# Fitting a minibinder to a fungal protein's helices and loops

The surface this binder covers brings together separate stretches of its target: helix ends, the short loops beside them and the tail of the chain. It offers a mixture of exposed backbone, charged side chains and nonpolar patches. The target is a carboxymuconolactone decarboxylase-like domain-containing protein from Agaricomycetes, and the binder is a helical protein of 89 residues.

Target sequence: MSEQRPNERAHKELYDAGMVMRRKVMGDAYVDNQLKQGASDFMRPMQELATGAAWGTIWTRPGLELKQRSLIVIALLASQGKEAELKGHIRGAVNNGASEVEIRETLLHVASYCGAPSGMWSFRVADEAIRKLKEEGLLPA

Starting binder: SEAEDFMKRFKNVLQIVADSPEELLEKNAKWLVKRFKRRIKEFGNYDSEDFEEMKEILKKLKEDPDLNPHLKKALQKIIDYLEEEIKKQ

In silico complex, binder last:
Amino acid sequence: MSEQRPNERAHKELYDAGMVMRRKVMGDAYVDNQLKQGASDFMRPMQELATGAAWGTIWTRPGLELKQRSLIVIALLASQGKEAELKGHIRGAVNNGASEVEIRETLLHVASYCGAPSGMWSFRVADEAIRKLKEEGLLPA
Amino acid sequence: SEAEDFMKRFKNVLQIVADSPEELLEKNAKWLVKRFKRRIKEFGNYDSEDFEEMKEILKKLKEDPDLNPHLKKALQKIIDYLEEEIKKQ
């Protein structure tokens, strides 16, 4: 008989709410792919934490619109050099209605506060992601 | 509601198109209709009640007398699309 952690119903409720939010921001196809890539037993607690905690308890809060939250995440990921996550959250920002200009202005703040090399790197990553999003029809040409 | 959340994000995109240079407004308004349809399909879980709520929000947006005619036409096409989706359910 496997042991069950305390408050399992509460954890499931947060996870379910988080998954709804995650799919709303990132899109079903993107989320399905991420879940497939992270399907191992080793990855499961991290996937559950990301979904239940960040998506379920932070993204669901009032006080900031989803677009604003996406731009904040873009700045944080760009400053930390997280390329795959940065590309994903640029898509999420566009899903939330962020413009190419708003993403550019966000990354200019990163360049100013975190240094020009980080800024240039993040611009190259974002430039490619934006081009792909235009090709996909998620941004206007 | 889920419809309200979707429409808040749509309003952001509508503003992007509304801010287009005059020569691109028609092209981008047509793109807006395609994007709406794509987002409905991608998120996948809206029912007829959601579509009715979206329609009411779109009708109110169309009432803006300052809205560009190309955008009014696009919003009407989106309303028509939602009416067809309701009939399928």
């Amino acid at each position: 008989m496997s042991e069950q952690r305390p408050n399992e119903r509460a954890h499931k409720e947060l996870y379910d709410a988080g998954m709804v939010m995650r799919r709303k921001v990132m899109g079903d196809a993107y989320v399905d792919n991420q879940l497939k890539q992270g399907a191992s037993d080793f990855m499961r607690p991290m996937q559950e934490l990301a979904t239940g905690a960040a998506w379920g308890t932070i993204w669901t809060r009032p006080g900031l619109e989803l677009k604003q939250r996406s731009l904040i995440v873009i700045a944080l990921l760009a400053s930390q050099g997280k390329e795959a996550e940065l590309k994903g959250h640029i898509r999420g920002a566009v899903n939330n209605g962020a413009s190419e200009v708003e993403i550019r202005e966000t990354l200019l703040h990163v360049a100013s506060y975190c240094g020009a090399p980080s800024g240039m790197w993040s611009f190259r990553v974002a430039d490619e992601a934006i081009r792909k999003l235009k090709e996909e029809g998620l941004l206007p040409a | 509601s889920e419809a309200e959340d979707f429409m808040k994000r749509f309003k952001n995109v509508l503003q992007i198109v509304a801010d287009s240079p005059e020569e691109l407004l028609e092209k981008n308004a047509k793109w807006l209709v395609k994007r709406f349809k794509r987002r409905i399909k991608e998120f996948g879980n809206y029912d007829s009640e959601d579509f009715e709520e979206m329609k009411e929000i779109l009708k109110k947006l169309k009432e803006d007398p300052d809205l560009n005619p190309h955008l009014k036409k696009a919003l009407q096409k989106i309303i028509d699309y939602l009416e067809e989706e309701i009939k399928k359910q």

Every structure and effect on binding here comes from a computer's assessment of the interface, with nothing measured. Each mutant is built on the best design so far, called the working design, and compared with it.

## The second helix

Asn28Asp with Arg39Asp is a large predicted gain for binding. Binder position 28 grazes target Pro140 before and after, while position 39 gives up its hydrogen bond and packing with target Asn95. Elsewhere, binder Ile16 settles against target Pro140, binder Arg35 meets target Leu138, and binder Glu42 hydrogen-bonds to the backbone of target Asp28. Removing a long side chain may let its neighbors seat better, though neither edit is tested alone. Both enter the working design.

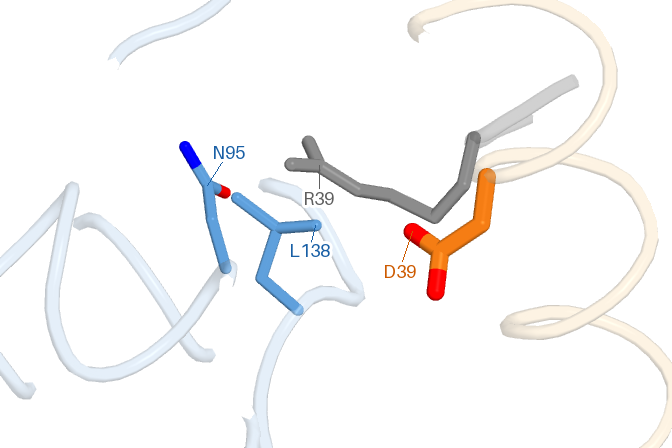
Arg39Asp, with the old side chain in gray, the new one in orange, and target Asn95 and Leu138 in blue. The close-ups each come from a single predicted structure, whose polar contacts are dashed; some don't hold up in repeat predictions, and the text doesn't count them.

## The contact faces of both helices

It seems from the prediction that Arg9Asn with Lys11Arg is unfavorable to binding. On the binder's first helix, Arg9 lies against target Lys24 and Asn96, hydrogen-bonding to the former's backbone and to the latter. Asparagine keeps only the packing with Asn96. Binder position 11 makes no lasting contact either way, so lost reach at position 9 is the likelier cause.

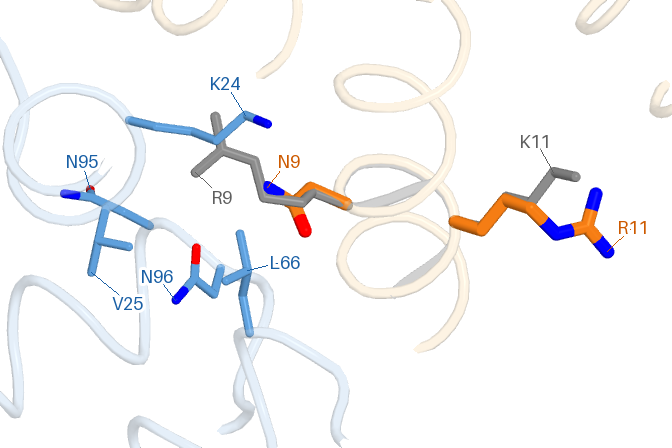
Arg9Asn and Lys11Arg, with target Lys24, Leu66 and Asn96.

For Arg35Gly with Phe43Ile, the computed verdict is strongly destabilizing for binding. Binder Arg35, on the second helix, hydrogen-bonds to the backbone of target Val94 and Leu138, and Phe43, in the following loop, rests on target Lys24, Gly27 and Asn95. The mutant cannot be placed reliably on the target. Glycine removes the bridging side chain and may also loosen the helix.

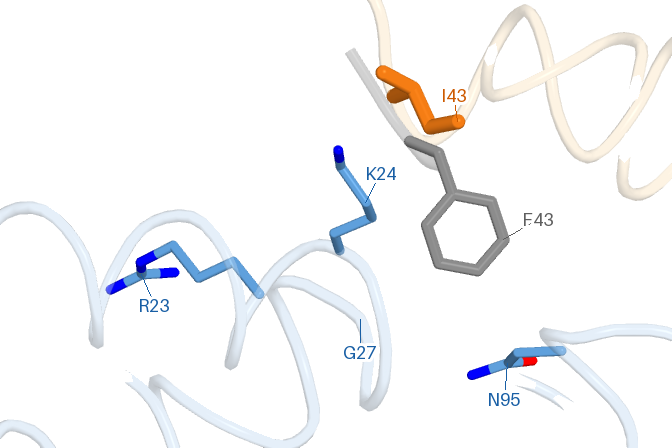
Phe43Ile laid onto the working design's pose, near target Lys24, Gly27 and Asn95.

With Val13Asp and Arg38His, predicted binding is much weaker than in the working design. Binder Val13 brushes target Gly97, while binder Arg38 leans on target Leu138 and forms a salt bridge and a backbone hydrogen bond with target Glu136. No dependable arrangement emerges. Histidine, shorter and mostly neutral, is probably a poor substitute, and the new aspartate may add a cost of its own.

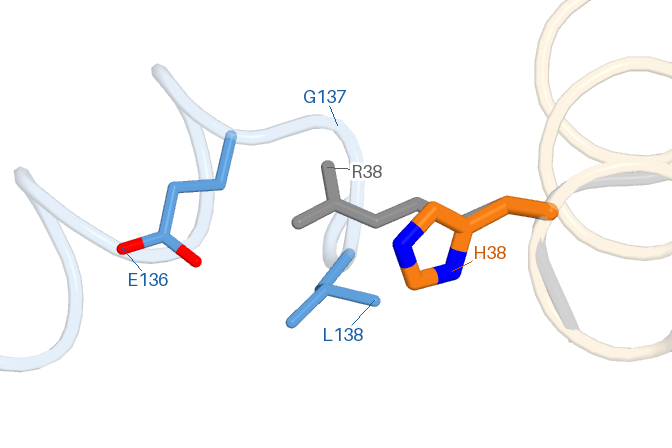
Arg38His overlaid on the working design's pose, with target Glu136, Gly137 and Leu138.

## The loop after the second helix

Phe43Tyr with Leu82Val leaves modelled binding about where it was. The tyrosine still rests on target Lys24 and Gly27, though no longer on Asn95, suggesting that its added hydroxyl is tolerated without being useful. Binder position 82, on the fourth helix, stays out of the interface. Neither edit is kept.

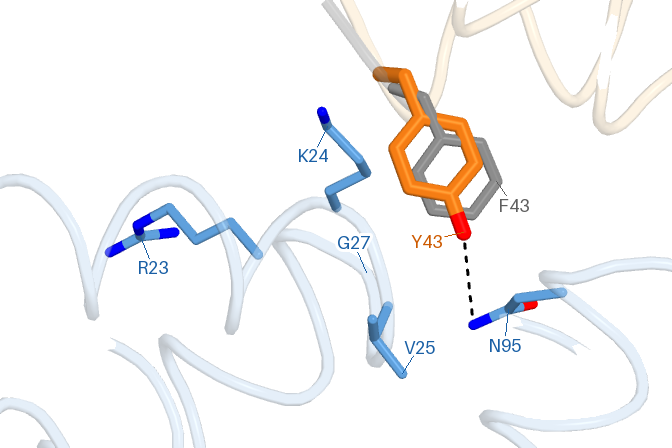
Phe43Tyr beside target Lys24, Gly27 and Asn95.

## The polar center

Arg9Gln with Arg38Ile is a large predicted loss for binding, and the mutant's position on the target is uncertain. Glutamine can hydrogen-bond but may fall short of the backbone of target Lys24, while isoleucine has no charge to pair with target Glu136.

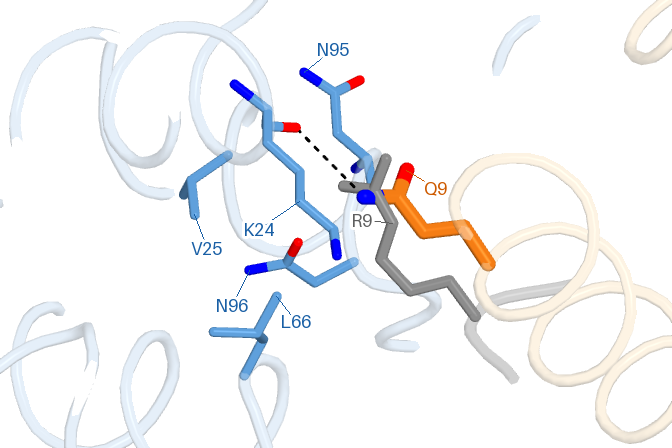
Arg9Gln with target Lys24, Leu66 and Asn96.

Arg9Thr with Asp39Val appears highly unfavorable to computed binding. There is no trustworthy complex to inspect. Binder Asp39 has no regular target contact to lose, which points toward threonine being too short to link target Lys24 and Asn96. Both new residues also branch close to the backbone, a shape that helices tend to disfavor.

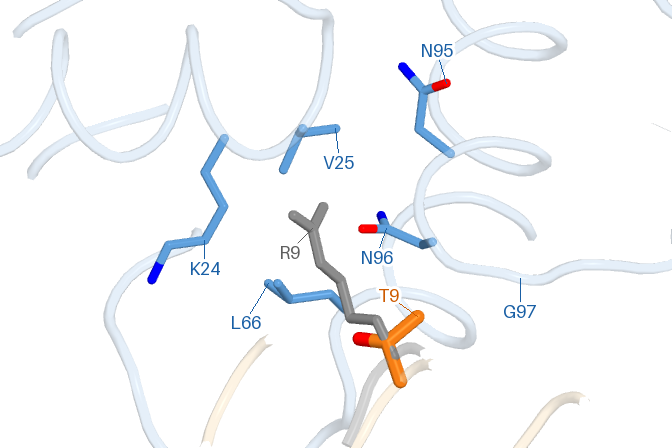
Arg9Thr laid onto the working design's pose, near target Lys24, Asn96 and Gly97.

The prediction for Lys8Arg with Arg35Lys is a severe destabilization of binding. In the working design, binder Lys8 forms a salt bridge with target Glu65, and binder Arg35 spans the backbone of target Val94 and Leu138. Both edits preserve charge, yet the mutant finds no convincing fit. Shape probably matters too: lysine's small tip cannot reproduce arginine's broad, flat array of hydrogen-bond donors.

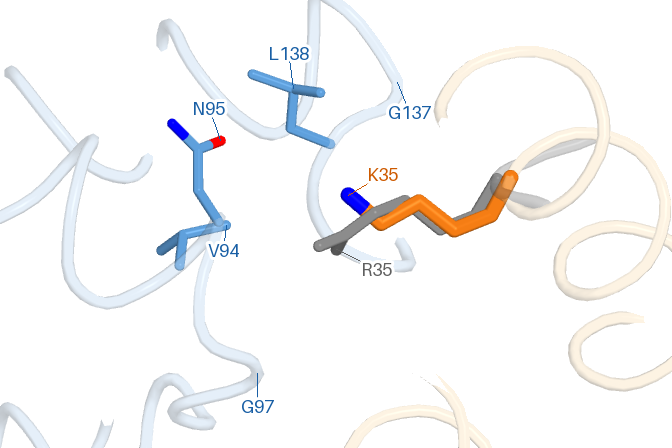
Arg35Lys with target Val94, Asn95 and Leu138.

Given Asn12Asp and Val13Ser, binding is expected to fall far below that of the working design. Binder Asn12, on the first helix, nestles against target Lys67 and Gly97 and hydrogen-bonds to the backbone of target Asn96. The new contacts are uncertain, but aspartate lacks the amide donor that this bond probably needs, and serine removes nonpolar surface next door.

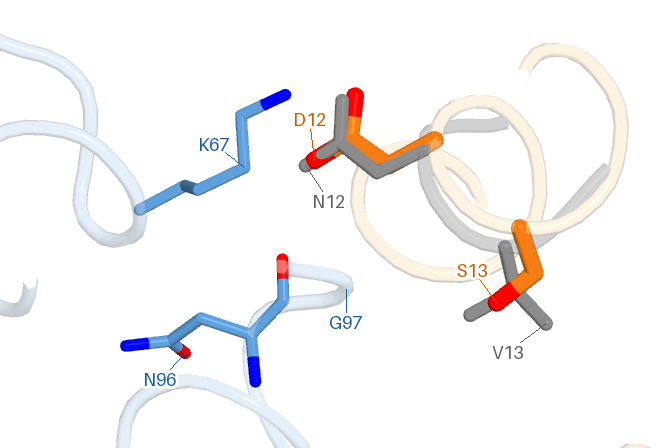
Asn12Asp and Val13Ser overlaid on the working design's pose, with target Lys67, Asn96 and Gly97.

Arg38Asn with Asp39Asn shifts predicted binding sharply for the worse, leaving no well-defined complex. Of the original binder residues, only Arg38 steadily engages the target, so losing its reach toward target Glu136 and Leu138 is the more plausible explanation.

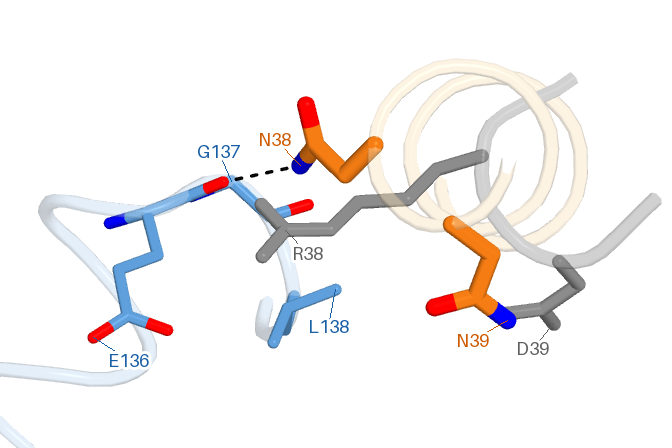
Arg38Asn and Asp39Asn with target Glu136, Gly137 and Leu138.

Val13Phe with Arg38Asn is a heavy loss for modelled binding. Binder Phe13 presses against target Asn95 and Gly97, but binder Asn38 loses target Glu136 and only skims Leu138. Binder Arg9 loses its hydrogen bond to target Asn96, and binder Arg35 trades its bond to the backbone of target Val94 for one to Asn95. The added packing apparently cannot offset the disturbed polar network, and the bulky ring may contribute to the disturbance.

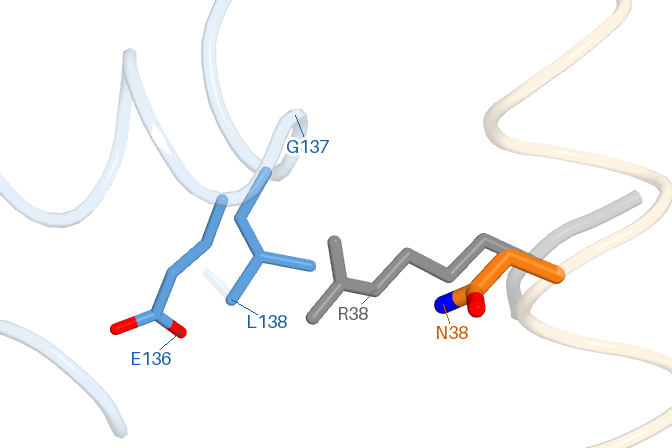
Arg38Asn beside target Glu136, Gly137 and Leu138.

It seems that Arg9Phe with Arg35Tyr is very unfavorable to predicted binding. The mutant has no reliable placement. Rings preserve bulk but probably cannot replace the arginines' hydrogen bonds to the target backbone at Lys24, Val94 and Leu138.

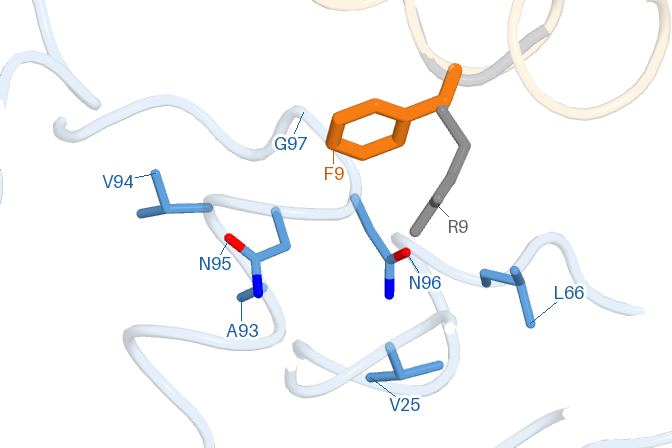
Arg9Phe laid onto the working design's pose, near target Val25, Leu66 and Asn96.

On Ile16Gln with Arg35Leu, the computed verdict is that binding is greatly destabilized. How this mutant would sit is unclear, but both edits reverse the local chemistry. Glutamine puts a polar group where binder Ile16 meets target Ser99 and Pro140, while leucine's side chain cannot hydrogen-bond to the backbone that binder Arg35 engages.

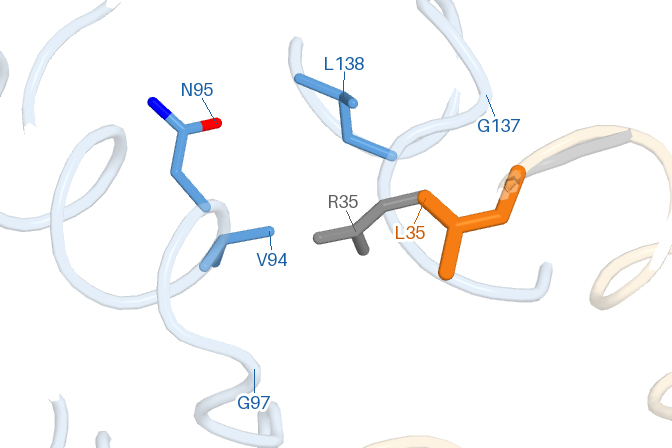
Arg35Leu overlaid on the working design's pose, with target Val94, Asn95 and Leu138.

For Arg9Ile with Arg38Ile, the prediction is much weaker binding than in the working design. Again no credible complex forms. Isoleucine offers nonpolar surface, but presumably nothing to replace the polar links to target Lys24, Asn96 and Glu136.

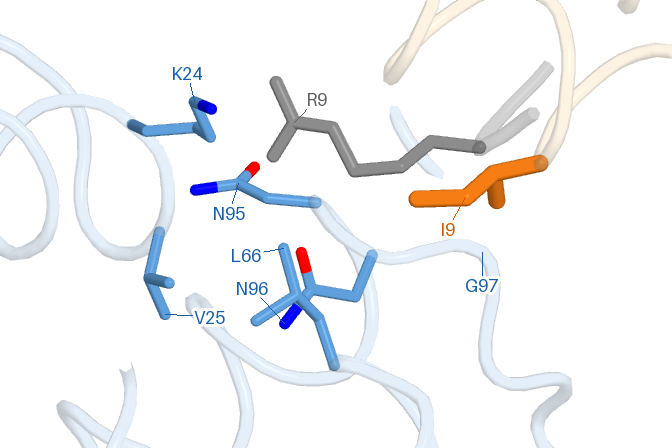
Arg9Ile laid onto the working design's pose, near target Lys24, Leu66 and Asn96.

## The edge around target Lys24

Asp5Gln with Phe43Leu shifts predicted binding favorably. Binder position 5, on the first helix, exchanges its salt bridge with target Lys24 for a hydrogen bond, and binder Glu2 takes over the charge pairing. The smaller Leu43 withdraws from target Lys24 and Gly27 but stays against Asn95.

Nearby, binder Arg9 gains packing with target Leu66, and binder Arg38 hydrogen-bonds to target Asn95 instead of the Glu136 backbone. Binder Arg35 and Glu42 lose packing with target Leu138 and Gly27, respectively. The benefit may lie in this broader rearrangement and cannot be assigned to either edit. Both join the working design.

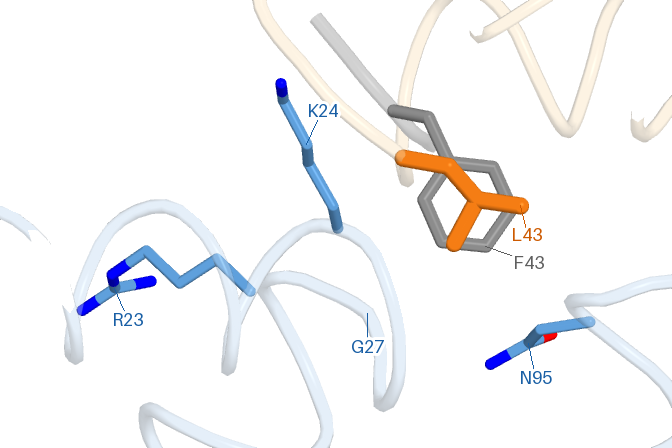
Phe43Leu with target Arg23, Lys24, Gly27 and Asn95.

## The target's tail

Trp31Tyr with Lys41Asn is a large loss for computed binding. Binder Trp31, on the second helix, covers target Leu138, Leu139 and Pro140 and hydrogen-bonds to the backbone of Gly137. Tyrosine touches the same nonpolar residues but bonds to the Leu138 backbone instead, and the binder shifts. Binder position 41 only brushes target Asp28 either way, so the larger tryptophan ring may be what keeps the binder aligned.

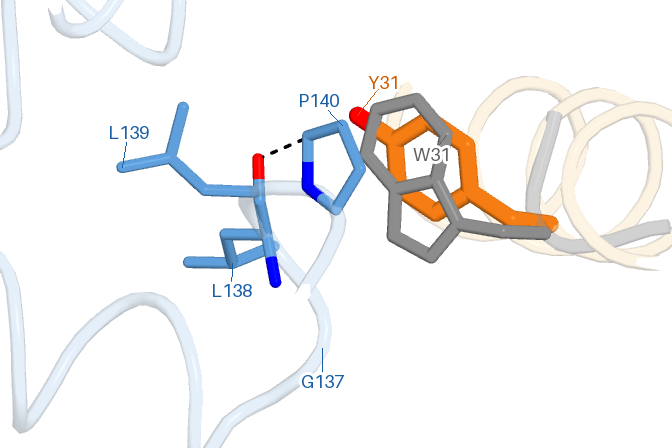
Trp31Tyr against target Gly137, Leu138, Leu139 and Pro140.

## Along the first helix

Glu2Met with Arg9Asn looks unfavorable to binding in the prediction. Methionine gives up the salt bridge with target Lys24 and scarcely reaches it. Binder Asn9 keeps packing and hydrogen bonding with target Asn96 but loses Lys24 and Leu66, and binder Gln5 also loses its bond to Lys24. Releasing that target lysine is the likely cost.

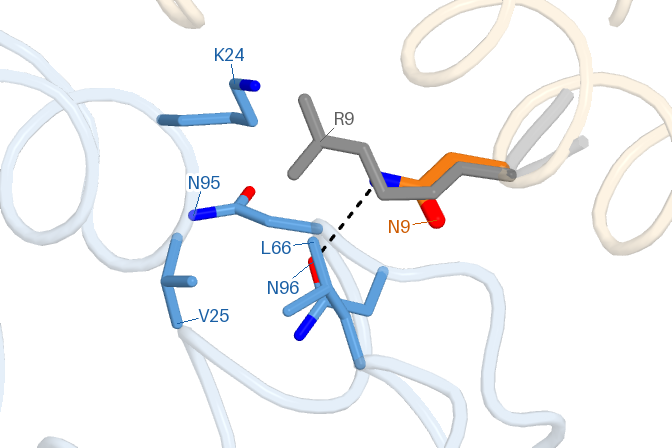
Arg9Asn with target Lys24, Leu66 and Asn96.

The modelled verdict on Asn12Asp with Ile16Val is strongly destabilizing for binding. Binder Asp12 gains a salt bridge with target Lys67 but loses the hydrogen bond to the Asn96 backbone. The shorter Val16 keeps target Ser99 and loses Pro140, while binder Arg9 comes away from target Leu66. A new charge pair apparently does not repay the lost backbone bond and close fit.

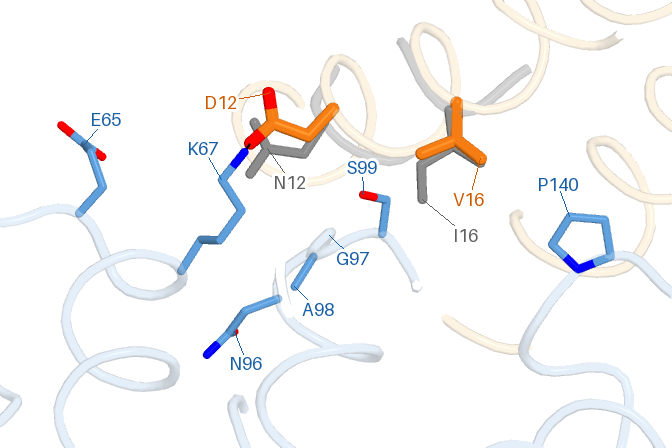
Asn12Asp and Ile16Val with target Lys67, Asn96, Ser99 and Pro140.

## The ends of the second helix

With Asp28Thr and Glu42Tyr, predicted binding is greatly weakened relative to the working design. Binder Thr28 sits more snugly on target Pro140, and binder Arg35 gains packing with target Val94 and Leu138. However, binder Tyr42 merely grazes target Gly27 and Asp28, losing the glutamate's hydrogen bonds to the backbone of target Asp28 and Ala29. Binder Arg38 also loses its bond to target Asn95. Glutamate probably suits the exposed backbone amides at the start of this target helix better than a ring does.

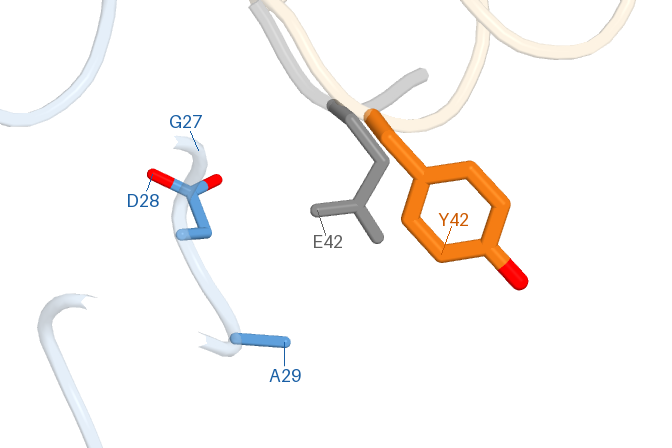
Glu42Tyr beside target Gly27, Asp28 and Ala29.

## The whole interface

The best design overall carries Asp5Gln, Asn28Asp, Arg39Asp and Phe43Leu. It is predicted to bind far better than the starting binder, and its interface is modelled with confidence.

Final binder: SEAEQFMKRFKNVLQIVADSPEELLEKDAKWLVKRFKRDIKELGNYDSEDFEEMKEILKKLKEDPDLNPHLKKALQKIIDYLEEEIKKQ

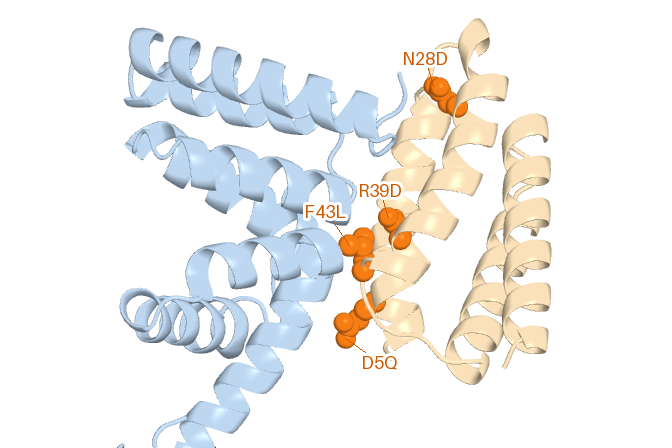
The final complex, with the target in pale blue, the binder in pale orange and the side chains that differ from the start as orange spheres.

The predictions favor a binder that hydrogen-bonds to this target's exposed backbone, although the paired edits make each position's role an inference. At the center, they favor long arginines: binder Arg9 for target Lys24 and Asn96, binder Arg35 for target Val94, Asn95 and Leu138, and binder Arg38 for target Asn95 and Leu138. A neutral amide at binder position 12 suits the backbone of target Asn96, and glutamate at binder position 42 suits that of target Asp28 and Ala29.

Around that network, they favor binder Trp31 and Ile16 against the target's nonpolar tail, and binder Glu2 and Gln5 beside target Lys24. Gln5 is favored together with a compact leucine at binder position 43, and aspartates at binder positions 28 and 39 are favored as a pair.

They disfavor shortening the central arginines, replacing them with rings or nonpolar side chains, and giving up backbone hydrogen bonds for extra packing or a new salt bridge. Even swaps that preserve charge or aromatic character deserve caution, because this surface appears to depend on the reach and shape of each side chain.